# A helical minibinder against a small CPxCG-related zinc finger protein

The starting design is a 93-residue, three-helix minibinder that lays its first two helices against a small CPxCG-related zinc finger protein from the Terrabacteria group. Nothing here is measured in the laboratory: structures and outcomes alike are computational predictions.

Target sequence: MEEPEPLYVDCRTCGSAVPTGLRLTIQIYELDPEEGRELTCPNCGTRDTYTKATFHILSTTIIR

Starting design: SPKRALRYMKDQYDELKDDFEDIREEVEETGDVTDLRKLKRNVEIYHRPQEEVADYYINELGNVSDDMEDEFDDVLDDMEDLRDRIEDLLAAH

Folding the sequences together gives this model.
């Protein structure tokens, strides 16, 4: 049985991965694209609000 | 809603495709396939839940139009094409 991938955002201030507490499940596909989720960056402490458009899996950390 | 889910699937594909175009340039310049291998894994990781989502709306709920069913199938096909393009580039390097 495969466990769904955890989802992250990139901190708008420092670029570090911020855990969203959500996983790549059907619920994320139905989530309102305008609904904001407040997250605190564990690296720099900045609080900001993110929408699901910015969520990604950690193994997609491809430096651009 | 199935339309909302479909939009998110298309956005996932668009992002992965853009990554592929950037990584292809990097691979052609450097020969380093590290990011290309990571991209292949990412495509596979996203493709599975996309298949589950499409199956849920099409088969379990059964409330999507024929046109919307085609759109789900098209995105899944696009993801498979992207995986194939990645595999072709890996084989060339």
């Amino acid at each position: 049985m495969e466990e769904p991938e955890p989802l992250y955002v990139d901190c708008r201030t420092c670029g570090s991965a911020v855990p969203t507490g959500l996983r790549l499940t059907i619920q994320i596909y139905e989530l309102d694209p305008e609904e904001g989720r407040e997250l605190t960056c564990p690296n720099c402490g900045t609080r900001d609000t993110y929408t699901k458009a910015t969520f990604h899996i950690l193994s997609t950390t491809i430096i651009r | 809603s199935p339309k909302r889910a479909l939009r998110y699937m298309k956005d996932q594909y668009d992002e992965l495709k853009d990554d592929f175009e950037d990584i292809r340039e990097e691979v052609e310049e450097t020969g380093d396939v590290t990011d290309l291998r990571k991209l292949k894994r990412n495509v596979e990781i996203y493709h599975r839940p996309q298949e589950e989502v499409a199956d849920y709306y099409i088969n379990e709920l059964g409330n999507v139009s024929d046109d919307m069913e085609d759109e789900f199938d098209d995105v899944l096909d696009d993801m498979e094409d992207l995986r194939d393009r990645i595999e072709d580039l890996l084989a060339a390097h």

From helix 1, binder A5, Y8, M9 and Q12 gather around target Y29, while binder R4 reaches target E30, D32 and P33. From helix 2, binder P49, Q50 and V53 also meet Y29, and binder N42, I45 and Y46 cover target I57. Every change below is in the binder, and each variant is built from and compared with the reference, the best design so far.

## Contacts around the rim

The first variant combines S1N with R48D, and its predicted affinity is about level with the reference. Binder position 1 only grazes target E30 in either form. In helix 2, R48 forms a salt bridge with target E2, which aspartate cannot keep. That ion pair appears dispensable, as solvent-exposed ones often are.

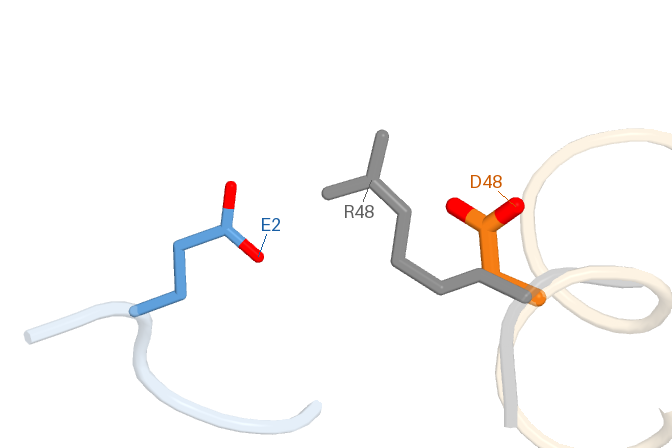
R48D near target E2, with the old side chain in gray, the new one in orange and target residues in blue. Each close-up shows one of several predicted models, with close polar atoms joined by dashes; some don't hold up in repeat predictions, and the text doesn't count them.

R4E with Y46F also leaves predicted binding essentially unchanged. Binder R4 gives up its hydrogen bond to the target E30 backbone, but the glutamate still touches target P33 and pairs with target K52, which may compensate. Binder F46 loses the tyrosine's hydrogen bond to the target I57 backbone while staying against L24 and I57, so the ring seems to matter more than its hydroxyl.

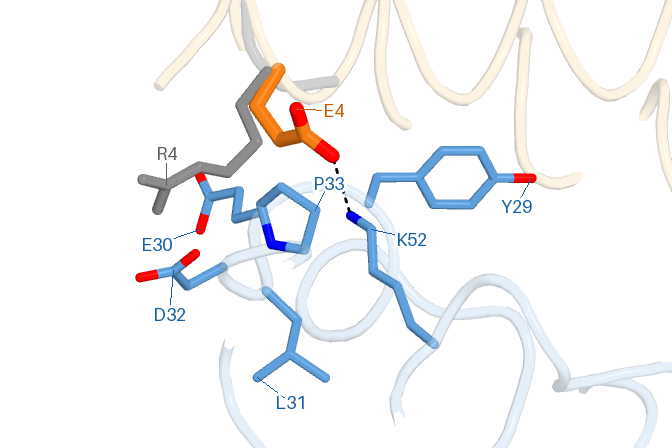
R4E beside target Y29, E30, L31, D32, P33 and K52.

Y8W with R48D comes out behind in the prediction. Binder Y8 rests against target I28, Y29 and K52 and hydrogen-bonds to the K52 backbone. Tryptophan adds contact with target L24 but loses that bond, while binder R4 parts from target E30 and binder Q50 from target Y29. The salt bridge to target E2 goes too, but since R48D was tolerated earlier, the bulkier ring is the likelier cause.

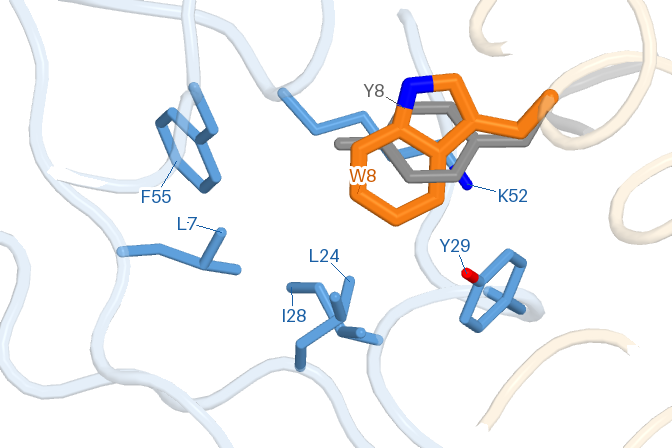
Y8W among target L7, L24, I28, Y29, K52 and F55.

Y56S and Y57F together have no clear effect on predicted affinity. Serine drops binder Y56's contact with target I26, although binder E52 now lies against that residue. Phenylalanine stays beside target E30 without the tyrosine's hydrogen bond. This end of helix 2 appears forgiving.

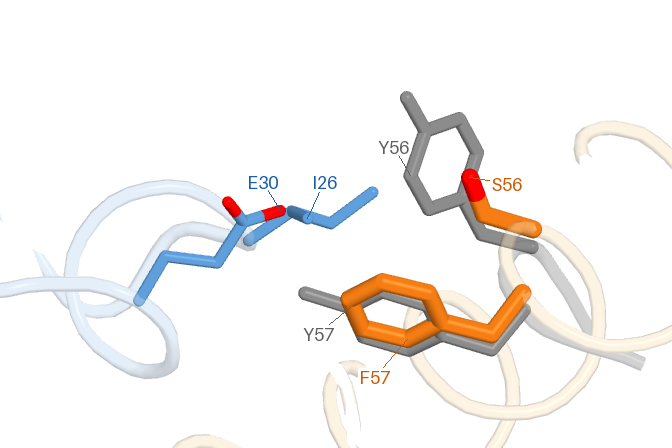
Y56S and Y57F with target I26 and E30.

With D22E and L39N, the prediction again holds steady. Binder position 22, in helix 1, has no lasting target contact in either form, and asparagine at 39, in helix 2, gives up only a glancing touch on target I62.

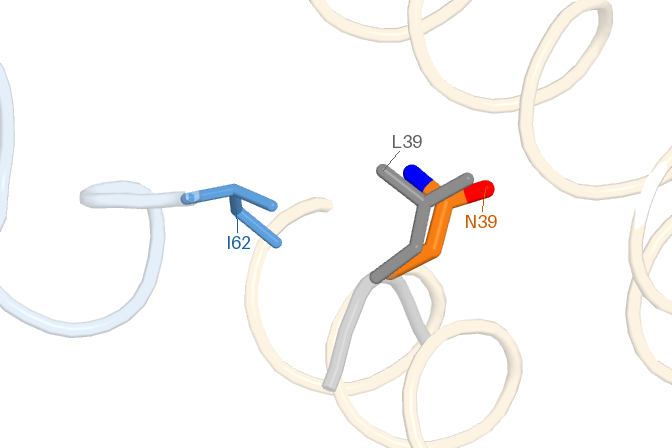
L39N near target I62.

The variant carrying R4L and Y8W is expected to be a weaker binder. Leucine keeps only the contact with target P33. Tryptophan again lacks the bond to the target K52 backbone, and binder Q50 again leaves target Y29. The recurrence suggests that the larger ring disturbs the fit around Y29, though the loss of arginine may contribute.

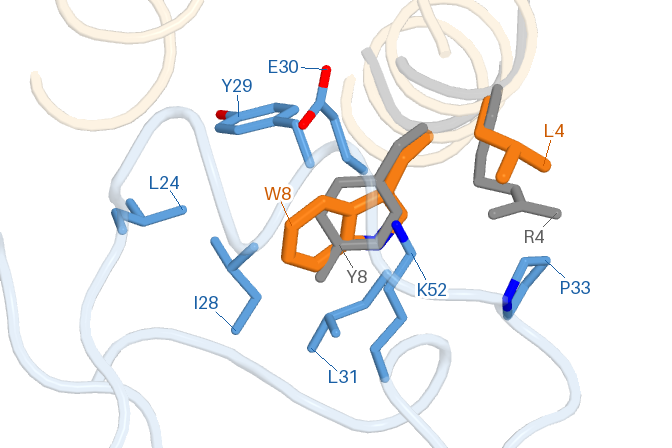
R4L and Y8W with target L24, I28, Y29, E30, L31, P33 and K52.

## The central patch and outlying surfaces

I45S with Q50Y is predicted to destabilize the complex severely. No reliable binding arrangement emerges, so only the old contacts offer clues. Binder I45 lies on target E5 and I57, and serine would remove much of that nonpolar cover. Binder Q50 lies on target Y29, where a tyrosine might not fit. Either change could be responsible.

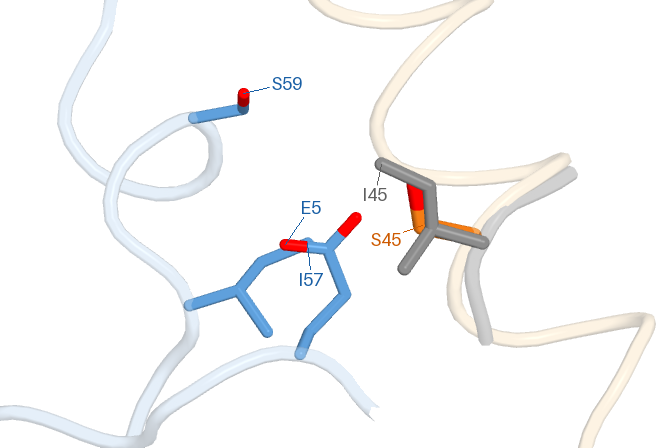
I45S beside target E5, I57 and S59.

For A5Q with N42D, predicted affinity is far lower, and the binder's placement is again uncertain. In the reference, the small binder A5 sits against target Y29, where glutamine may be too long. Binder N42 touches target I57 and T60 and hydrogen-bonds to S59; aspartate would bring a charge to this contact. The two effects cannot be separated.

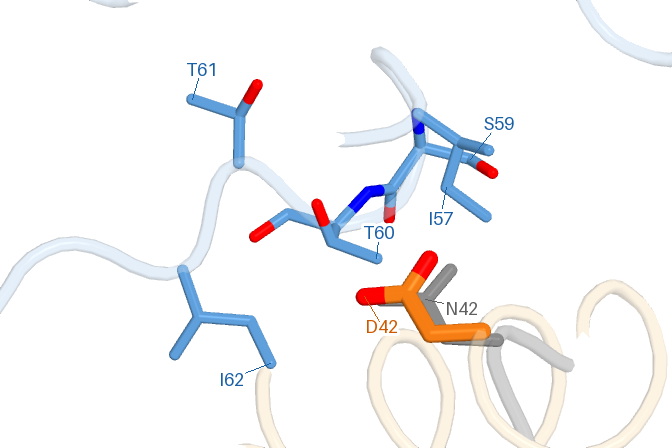
N42D, with the variant laid onto the earlier design's pose, near target I57, S59, T60, T61 and I62.

I45V and Y56W yield a design predicted to bind much like the reference. Valine preserves the contacts with target E5 and I57, and tryptophan preserves the one with target I26. Binder position 45 can evidently be somewhat smaller while remaining branched and nonpolar.

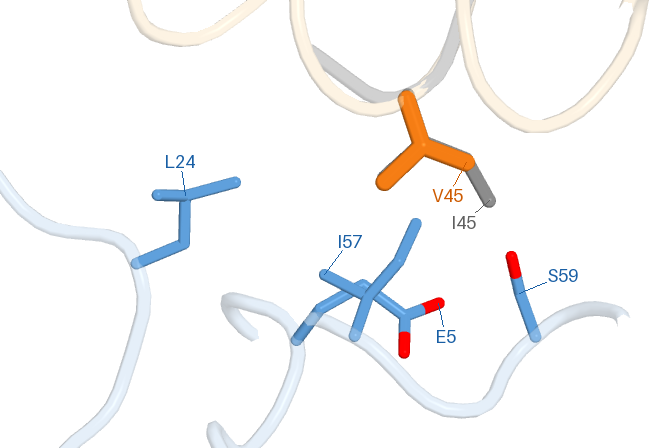
I45V with target E5, L24, I57 and S59.

D73Y with D78R makes no appreciable difference to the prediction. Both positions are in binder helix 3, and neither engages the target steadily before or after.

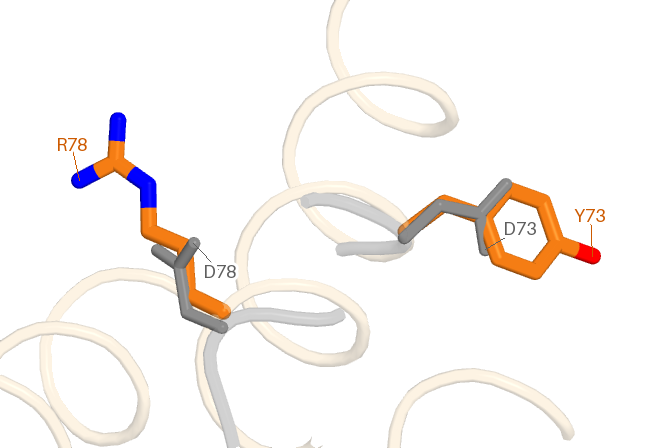
D73Y and D78R, with no target residue close enough to be drawn.

The pairing of K10E and D35N is likewise neutral in the prediction. Binder position 10, in helix 1, makes no steady contact, and position 35, in helix 2, shifts from brushing target I62 to brushing I63. Binder N42 loses its hydrogen bond to target S59, which therefore seems inessential.

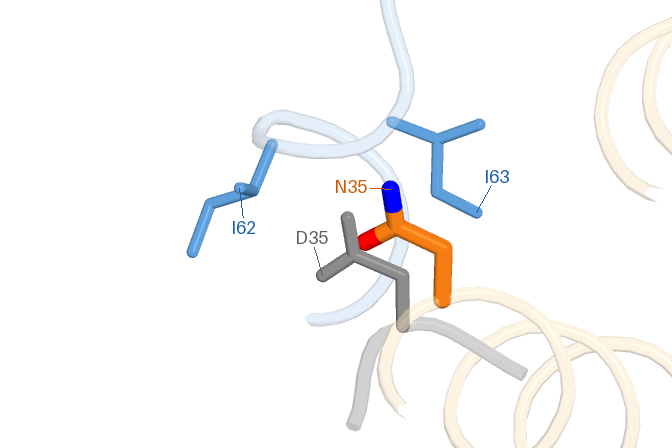
D35N near target I62 and I63.

R4M with Q12Y is predicted to diminish binding greatly, leaving no dependable pose. Binder Q12 both touches and hydrogen-bonds to target Y29, an arrangement that a rigid aromatic ring may be unable to reproduce. Methionine also lacks the group through which binder R4 bonds to target E30. The earlier tolerance of R4E points toward Q12Y, but does not isolate it.

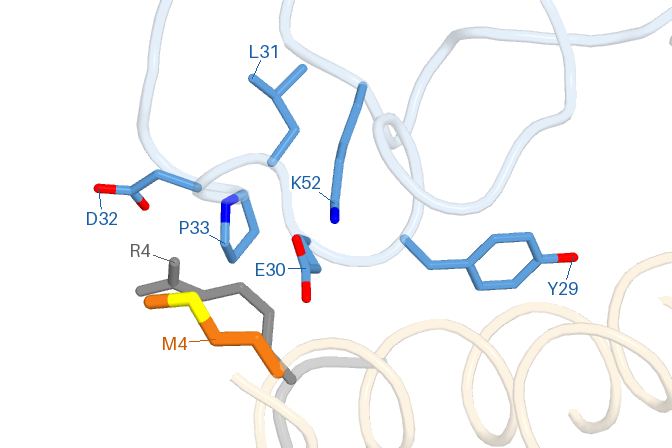
R4M beside target Y29, E30, L31, D32, P33 and K52.

Combining Y8E and R48L gives lower predicted affinity, and the complex cannot be modelled with confidence. Glutamate would replace the ring against target I28, Y29 and K52 with a charge, while leucine cannot pair with target E2. Since that pairing seemed dispensable, position 8 is the more plausible source.

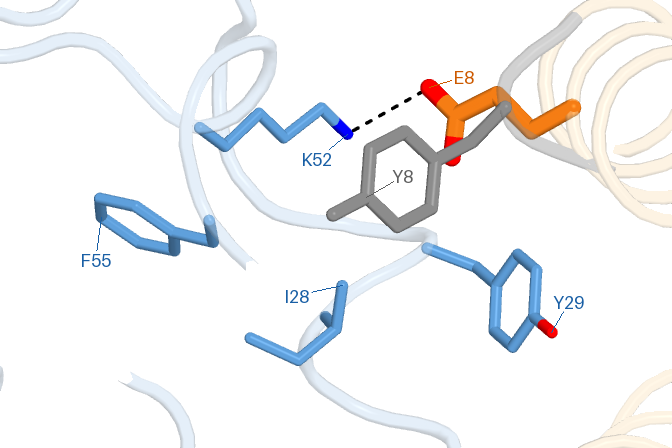
Y8E among target I28, Y29, K52 and F55.

## The target's C-terminal loop

D22H with I23L neither raises nor lowers predicted affinity noticeably. Binder position 22 still has no steady partner, and leucine at 23, in helix 1, takes over the isoleucine's nonpolar contact with target I62.

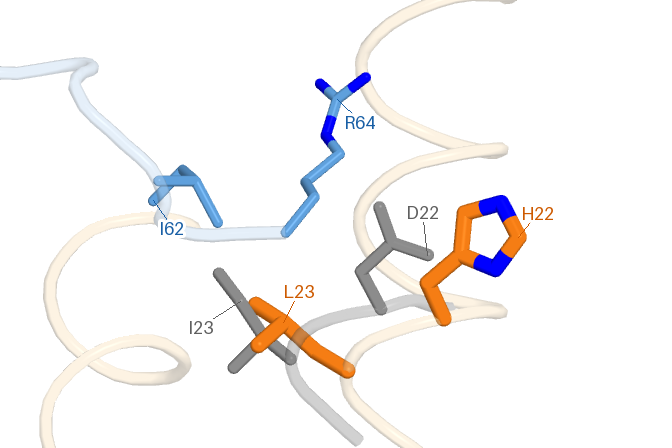
D22H and I23L near target I62 and R64.

The variant with S1Y and D35M finishes about even with the reference in the prediction. Tyrosine at the binder's N-terminus merely skims target E30. Methionine makes fuller contact with target I62 than aspartate does, yet this added packing brings no evident gain.

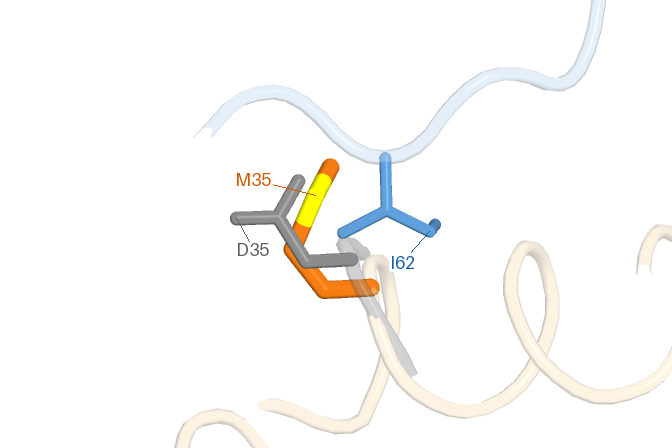
D35M beside target I62.

N42D with Y46E comes out behind in the prediction, without a trustworthy pose. Both original binder residues cover target I57, and Y46 also meets target L24. Placing carboxylates over this nonpolar surface would probably carry a desolvation cost. Both variants containing N42D are predicted to be weaker, although it is never tested alone.

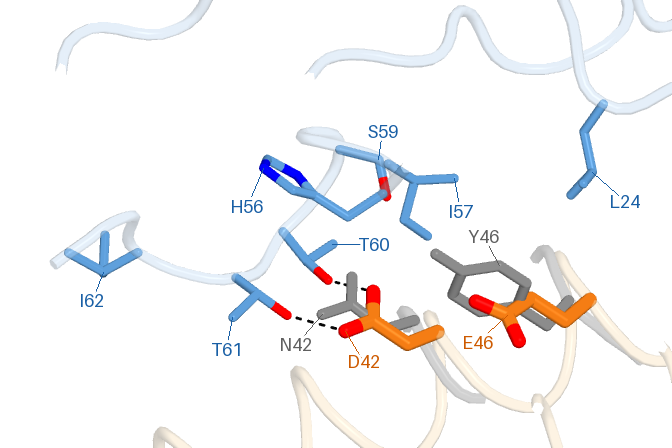
N42D and Y46E with target L24, H56, I57, S59, T60, T61 and I62.

## Along binder helix 2

E26L with P49A is predicted to boost binding substantially. Binder position 26, in helix 1, has no steady target contact in either form, and alanine at 49 touches target L24 and Y29 just as proline does, so the contacts do not explain the gain. Proline interrupts helical hydrogen bonding, and alanine may let helix 2 sit more regularly against the target. Leucine could also help the binder's own fold, so neither change can take sole credit. Both are carried into the new reference.

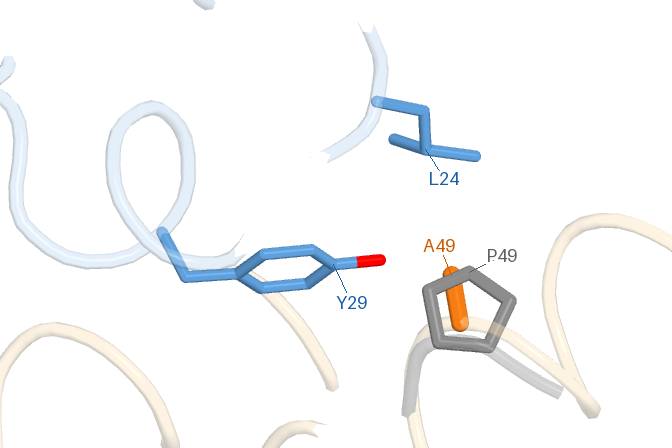
P49A against target L24 and Y29.

Adding E44R and Y57H gives a design expected to be a stronger binder still. Histidine keeps the hydrogen bond to target E30 but sheds the tyrosine's packing against E30 and I26. Binder position 44 has no steady contact before or after, yet binder R41 gains a salt bridge with target E5, and the binder S1 backbone now bonds to target E30. Replacing an acid with a base may suit this acidic target and free R41 to turn toward it, though the contributions are not separated. This variant becomes the reference, with both changes kept.

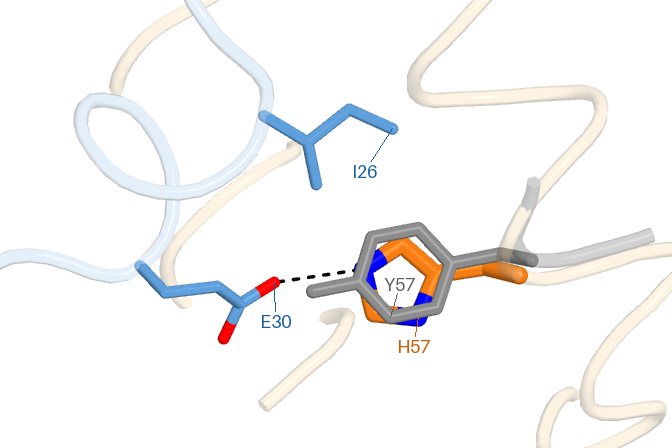
Y57H with target I26 and E30.

D35N with K38M leaves predicted affinity near that of the reference, and neither change is kept. Binder position 35 trades contact with target I62 for contact with T61, while position 38 remains only loosely in touch with target T60 and T61.

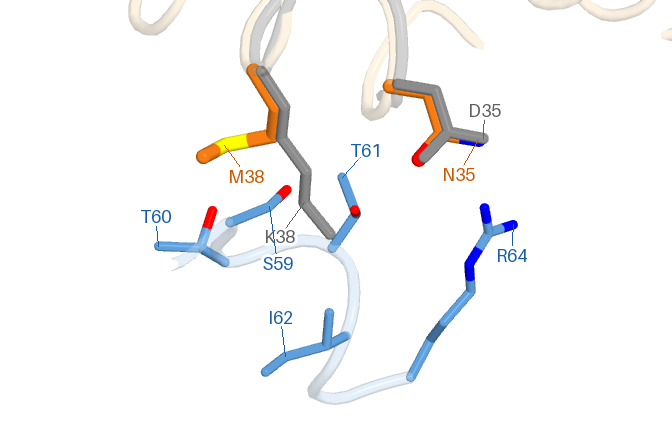
D35N and K38M near target S59, T60, T61, I62 and R64.

## The resulting complex

The best design overall carries E26L, E44R, P49A and Y57H. Its predicted affinity is far higher than that of the start, and its interface is modelled with confidence.

Final design: SPKRALRYMKDQYDELKDDFEDIRELVEETGDVTDLRKLKRNVRIYHRAQEEVADYHINELGNVSDDMEDEFDDVLDDMEDLRDRIEDLLAAH

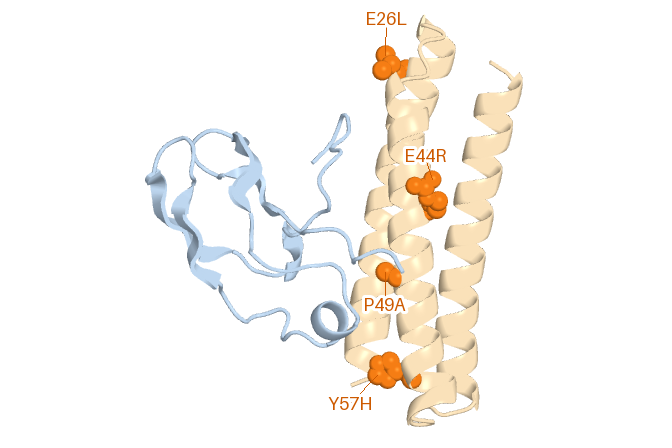
The whole final complex, with the target in pale blue, the binder in pale orange and side chains that differ from the start as orange spheres.

## What the target wants from a binder

The predictions favor a close fit around target Y29, supplied by binder A5, Y8, M9, Q12, A49, Q50 and V53. Tyrosine is preferred at 8, where it offers both a ring and a hydrogen bond to the target K52 backbone; variants with tryptophan or glutamate fall behind. Alanine at 5 and glutamine at 12 and 50 are best retained, since larger replacements accompany the steepest predicted losses, though always alongside another change. At 49, the favored design has alanine in place of proline, together with L26.

Over target L24 and I57, the predictions favor uncharged cover: asparagine at binder 42, isoleucine or valine at 45, and tyrosine or phenylalanine at 46. Acids at 42 or 46 and serine at 45 appear only in designs predicted to be weaker.

At the rim, they favor R44 together with H57, in a design that makes polar contacts with target E5 and E30. The salt bridge to target E2, extra packing on target I62 and the tested helix 3 positions appear to matter little.